Designing a minibinder against FlgB

A glutamine stands midway along a helix of FlgB, a rod protein of the bacterial flagellar basal body, with nonpolar side chains beside it and charged ones farther along. A 69-residue minibinder is modelled with its two helices against this surface. All structures here are computed, and each effect on binding comes from a calculated assessment of the interface rather than an experiment.

The target sequence is: METNLPGLSGLTQLLDTSALRHRVIAQNVANVNTPGYRRQTVAFESDLARALASPTSDAPVRSRVVTSDGPERADGNTVDIDREMNDMNKNALLYQAATQIMASRIASLRAAIAGR

The starting binder is: MSDRERQRAIRRVLRAIRRAIRALRRLQRARRRGGDDDPSRRRPRARLIRRVERRLIELLIELYRLLNS

Structure prediction before any mutation:
Amino acid sequence: METNLPGLSGLTQLLDTSALRHRVIAQNVANVNTPGYRRQTVAFESDLARALASPTSDAPVRSRVVTSDGPERADGNTVDIDREMNDMNKNALLYQAATQIMASRIASLRAAIAGR
Amino acid sequence: MSDRERQRAIRRVLRAIRRAIRALRRLQRARRRGGDDDPSRRRPRARLIRRVERRLIELLIELYRLLNS
Repeated sequence: METNLPGLSGLTQLLDTSALRHRVIAQNVANVNTPGYRRQTVAFESDLARALASPTSDAPVRSRVVTSDGPERADGNTVDIDREMNDMNKNALLYQAATQIMASRIASLRAAIAGR
Repeated sequence: MSDRERQRAIRRVLRAIRRAIRALRRLQRARRRGGDDDPSRRRPRARLIRRVERRLIELLIELYRLLNS
């Protein structure tokens, strides 16, 4: 049952985008030694900020995987492993923050419903 | 914005996110420790929790923009 919590839909979409980003980073890492491989990233949609700020927005946020520009090595590969690991860590913090907000909002809703 | 400036902004935002998460956890622990539905404590605590939640959302939006620029 979907609850009418402020920003919950946007938080769910942020979590989904973060999960996709994790998979894309893992793919880049798996291809760090693949000649000609072009680094991939997740392009955010302008609606994500609005979805997070608006309690009433249910509009889907579409995340797309796109090729990223960047310095390429002699074999044409654009993956920089240190950058990928840093992005993975930042993405993990995004996920943690979103889950913390969701947990807080659910706890607040339960307290309000109980009248306590 | 130069890449160096962008990376400093990212680090600043990451620190702020960590602080906000800790603050939110403290506030929720304090709510649970109270145990009672004390009306004199409910409204001020609820306002503070929502303020920290809103700040954390703003920080997430800012971080997301910095990571995708």

Every mutation is in the binder. Each mutant is built on and compared with the baseline, the best design so far.

What does R50D+E53S do? Both sites lie in helix 2, where R50 has no steady target contact, while E53 hydrogen-bonds to the target's S104 and forms a salt bridge with its R105. Predicted affinity is far lower. S53 only grazes the target's I101 and S104, and the binder's R25 loses its hydrogen bond to the target's Q100. Serine is probably too short and lacks the charge to pair with R105, though R50D may share the blame.

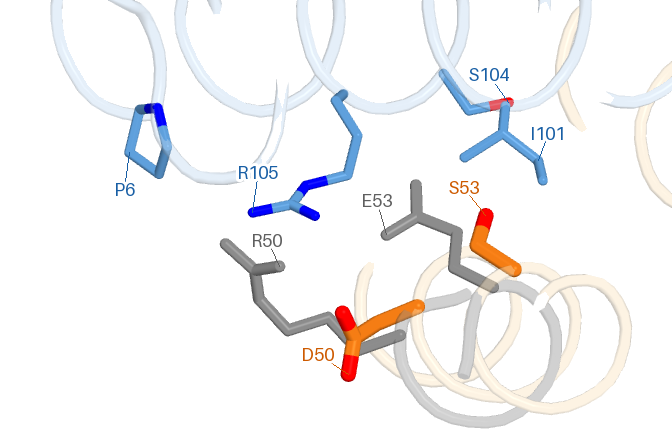
E53S and R50D near the target's I101, S104 and R105, with old side chains gray, new ones orange and target residues blue. Each close-up shows one of several predicted models, with close polar atoms joined by dashes; the text counts only contacts that most of the models share.

How does L24Y fare? L24, in helix 1, rests against the target's Q100 and S104. The mutant is a much poorer predicted binder, and no reliable bound arrangement emerges. A plausible inference is that the space holding leucine cannot take a broad, rigid ring.

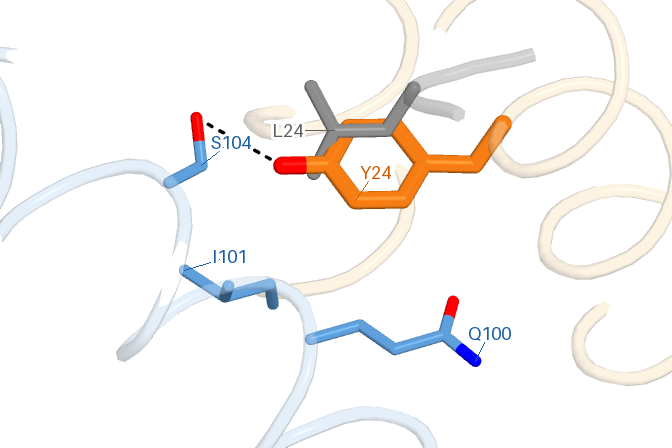
L24Y with the target's Q100, I101 and S104.

What follows from R31Y+R50K? R31, in helix 1, just brushes the target's A107 and A111, and R50 has no lasting partner. Predicted binding is greatly reduced, and again the binder cannot be placed with confidence. Tyrosine is the larger chemical change, but the sparse original contacts do not explain the loss, and neither mutation is tested alone.

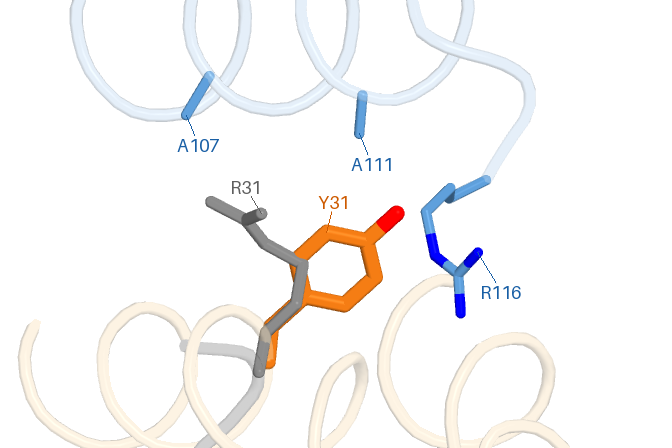
R31Y with the target's A107, A111 and R116.

What is the effect of G35R+L67E? G35 sits in the loop between the helices without steady contact, and L67, late in helix 2, lightly touches the target's K90 and L94. Predicted affinity is higher, and this mutant becomes the baseline. R35 lies against the target's R116 with a backbone hydrogen bond, while E67 makes a salt bridge to its K90. An acid plausibly suits the lysine's surroundings better than leucine does, but the credit cannot be divided between the mutations.

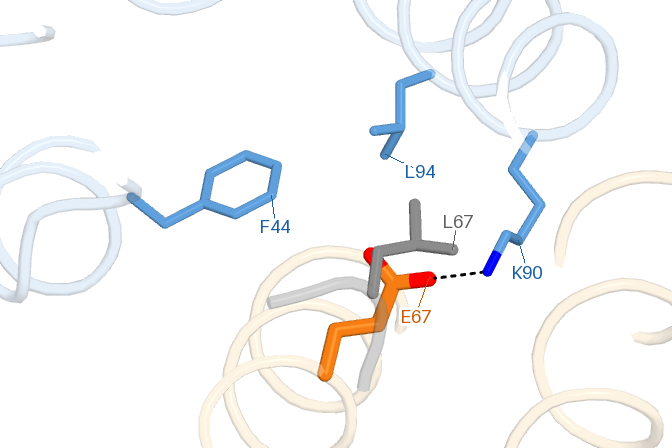
L67E with the target's F44, K90 and L94.

Does Y64F change anything? Y64, in helix 2, contacts the target's F44, E45, L48 and A49 and hydrogen-bonds to the E45 backbone. Predicted binding is essentially unchanged, so tyrosine stays. F64 settles among the target's L14, L48, A49, L52 and L94, suggesting that nonpolar packing can make up for the missing hydroxyl.

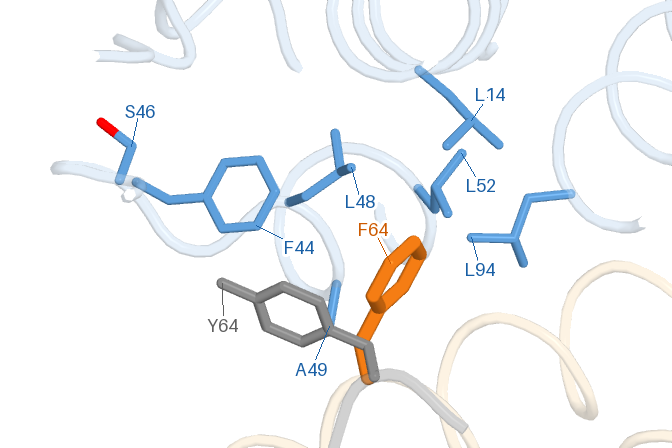
Y64F with target residues including L14, F44, L48 and L52.

What happens with R25L? R25, in helix 1, lies against the target's Q100 and hydrogen-bonds to it. The mutant is about as good a predicted binder as the baseline and is not kept. Leucine still touches Q100, so the hydrogen bond appears dispensable.

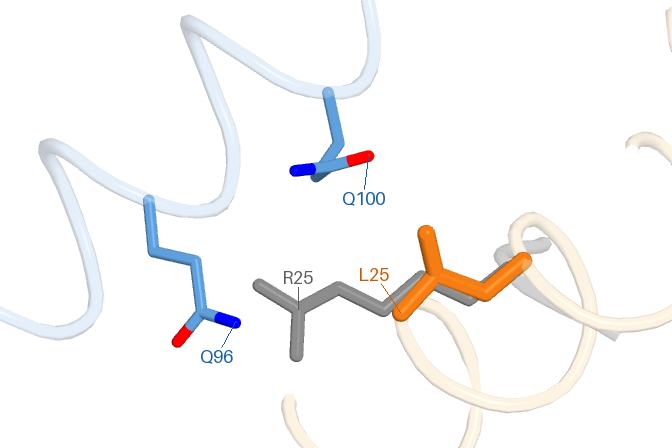
R25L with the target's Q96 and Q100.

And R35E? The loop residue R35 has its packing and backbone hydrogen bond with the target's R116. Predicted affinity holds level, and arginine remains. E35 finds no steady partner despite being opposite in charge to R116. The earlier gain therefore seems not to require this contact, although replacing glycine could still have mattered.

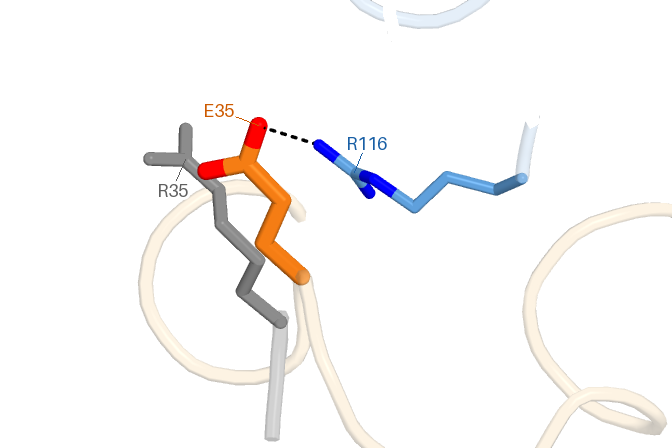
R35E with the target's R116.

Where does L63Y lead? L63, in helix 2, rests on the target's L94. Predicted binding is improved, and Y63 joins R35 and E67 in the baseline. Tyrosine reaches the target's K90 as well as L94, and the binder's L60 and Y64 now meet the target's L14. The ring probably covers the nonpolar stem of the lysine while its hydroxyl tolerates the charged surroundings.

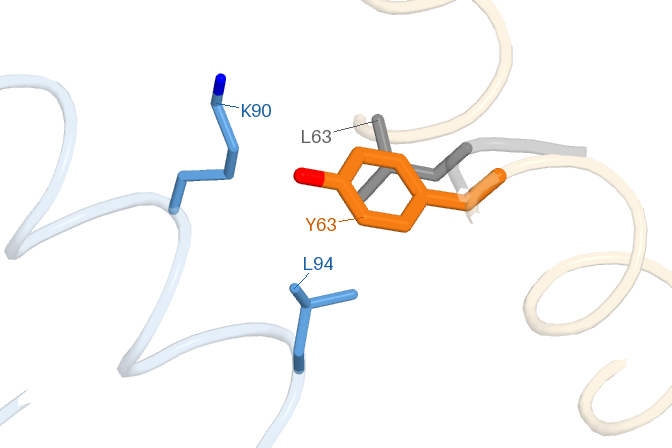
L63Y with the target's K90 and L94.

What comes of L60Y? L60, in helix 2, sits against the target's L14 and A97. Predicted affinity is about the same, and leucine is retained. Y60 contacts the target's L14 and L94, while the binder's I61 and Y64 change some of their partners. The patch seems to accommodate a ring by trading contacts, with no net benefit.

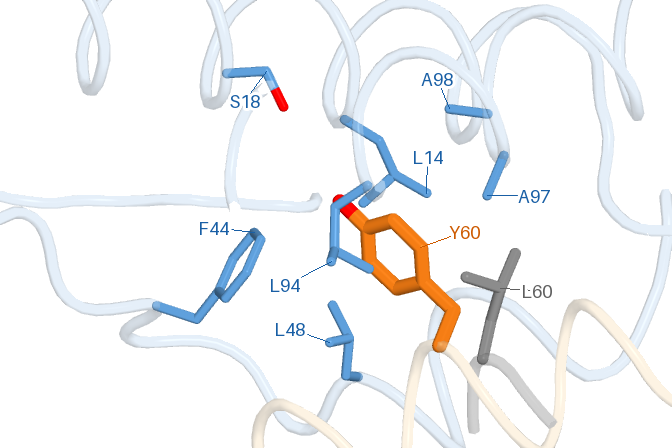
L60Y with target residues including L14, L94 and A97.

How does R18Y compare? R18, in helix 1, leans on the target's L93. The mutant is neither a better nor a poorer predicted binder, and the baseline stands. Y18 also leans on L93, so a ring apparently serves as well as the carbon chain of arginine.

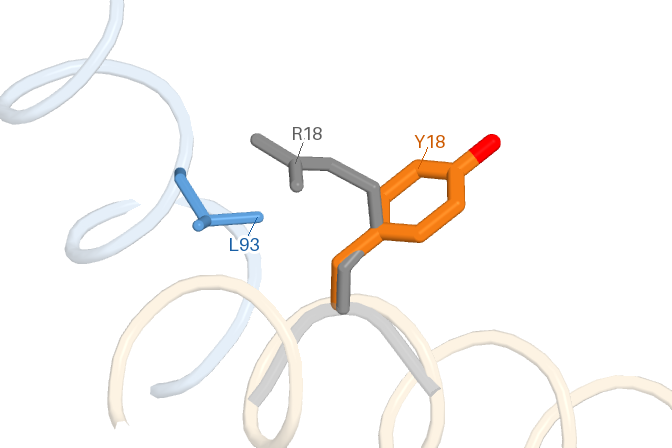
R18Y with the target's L93.

What about V13T+E62T? Neither V13 in helix 1 nor E62 in helix 2 makes steady contact with FlgB. Predicted binding shows no clear change, and the pair is dropped. Both threonines likewise stay out of the interface, which probably explains the indifference.

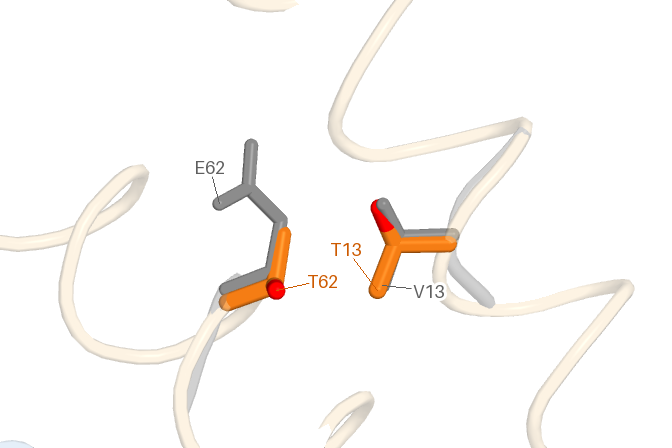
V13T and E62T, with no target residue near enough to be drawn.

What does I21M+I61A bring? I21, in helix 1, touches the target's Q96 and A97, and I61, in helix 2, touches its L52 and A53. Predicted affinity stays comparable, so both isoleucines remain. M21 extends to the target's L93 and Q100, with a backbone hydrogen bond involving the latter, while A61 meets its A49 and L52. Either both sites tolerate other nonpolar residues, or a gain at one offsets a loss at the other.

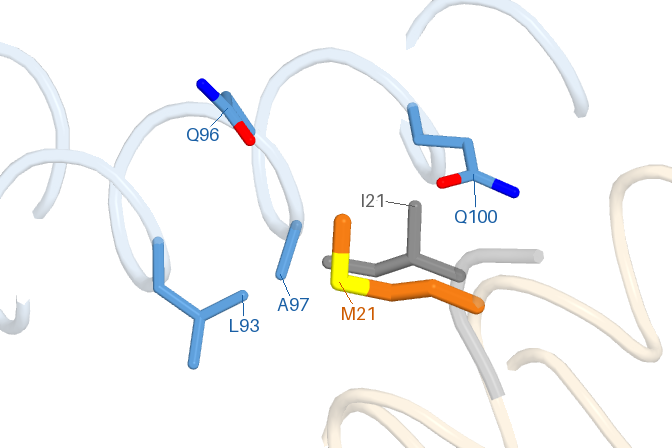
I21M with the target's L93, Q96, A97 and Q100.

What results from R18E+E67D? R18 contacts the target's L93, and E67 holds the salt bridge to its K90. Predicted binding is much as before, and neither mutation is adopted. E18 still lies on L93, but the shorter D67 has no steady contact. The bridge thus looks unnecessary in this setting, and any benefit from position 67 may come from having an acid in place of leucine.

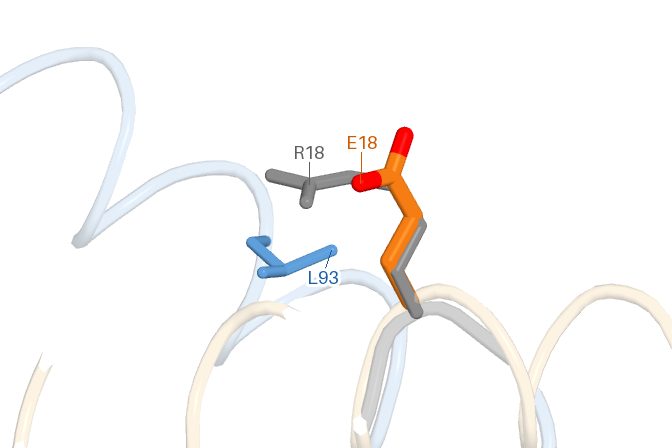
R18E with the target's L93.

How does R31A+S69M turn out? In the current baseline, R31 rests on the target's A107 and hydrogen-bonds to that residue's backbone and to S108, while the terminal S69 has no steady partner. The mutant is an equivalent predicted binder and is set aside. Neither new residue holds a contact, and the bridge from the binder's E53 to the target's R105 disappears. R31's bonds seem expendable, so the earlier loss with R31Y+R50K may reflect tyrosine's bulk more than arginine's absence.

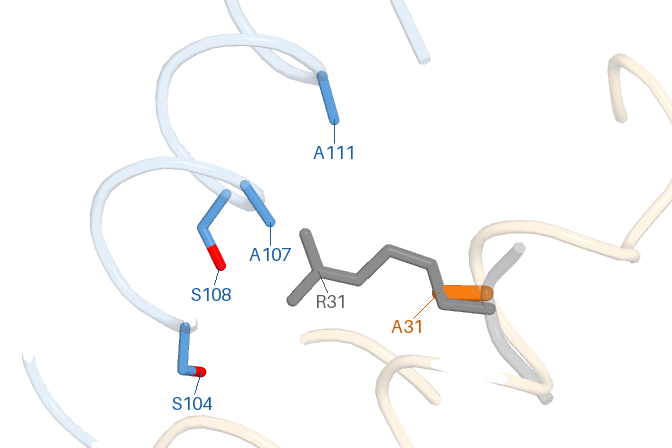
R31A with the target's S104, A107, S108 and A111.

What is the outcome of R18Y+L60R? R18 lies on the target's L93, and L60 on its L14 and A97. Predicted affinity is lower, leaving the baseline in place. Y18 keeps the L93 contact, R60 lies against the target's L14 and L94, and the binder's E53 loses its salt bridge. Since R18Y alone is neutral, L60R is the likely cause: a charge among leucines is probably costly where a tyrosine ring is acceptable.

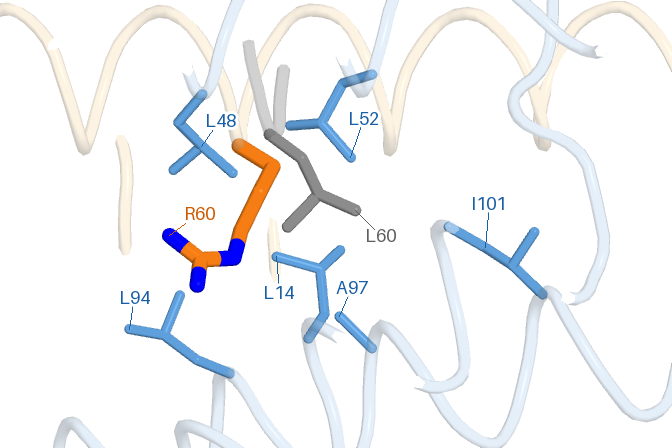
L60R with target residues including L14, L94 and A97.

What does Q28T+E53D do? Q28, in helix 1, and E53 both touch and hydrogen-bond to the target's S104, and E53 also pairs with its R105. Predicted binding is about unchanged, and the mutant is not carried forward. T28 preserves a hydrogen bond to S104, D53 keeps the R105 bridge, and the binder's D37 gains a bridge to the target's R116. Shorter side chains seem adequate here when they retain similar chemistry.

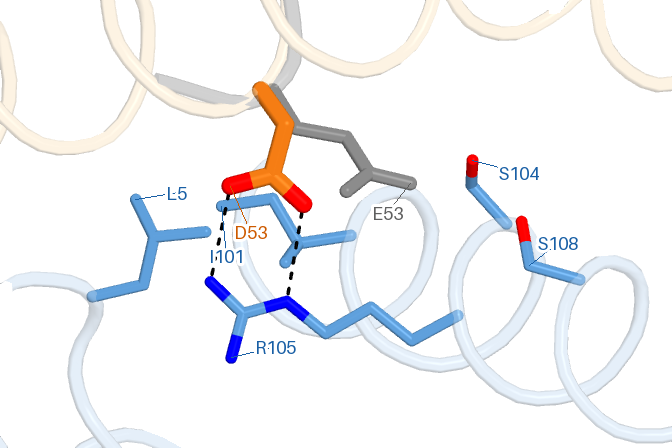
E53D with target residues including S104, R105 and S108.

The best design overall is G35R+L63Y+L67E, a far better predicted binder than the start, with a confidently modelled interface. In this model, R35 simply sits close to the like charge of the target's R116.

Its sequence is: MSDRERQRAIRRVLRAIRRAIRALRRLQRARRRGRDDDPSRRRPRARLIRRVERRLIELLIEYYRLENS

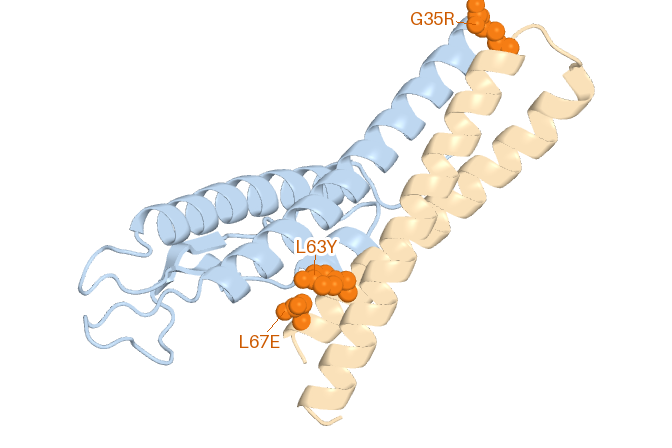
The final complex, with the target pale blue, the binder pale orange and side chains that differ from the start as orange spheres.

The predictions favor a nonpolar center with polar and charged edges. Binder L56, I57, L60, I61 and Y64 cover a patch that includes the target's L14, L48, L52, A97 and I101, while binder L14, I17, R18 and I21 line the stretch from its K90 to A97. Position 60 accepts leucine or tyrosine, 64 takes either tyrosine or phenylalanine, and 18 tolerates varied side chains. The clearest single gain in predicted binding comes from tyrosine at 63, against the target's K90 and L94. An acid at 67 is compatible with that edge, though its own contribution is unresolved.

Near the target's Q100, S104 and R105, the predictions favor leucine at binder position 24, a hydrogen-bonding residue at 28 and an acid at 53, even if no single polar bond is shown to be essential. They argue against tyrosine at 24 and arginine at 60 and, less certainly because the mutations come in pairs, against R31Y+R50K and R50D+E53S, where the ring at 31 and the loss of the acid at 53 are the likelier liabilities.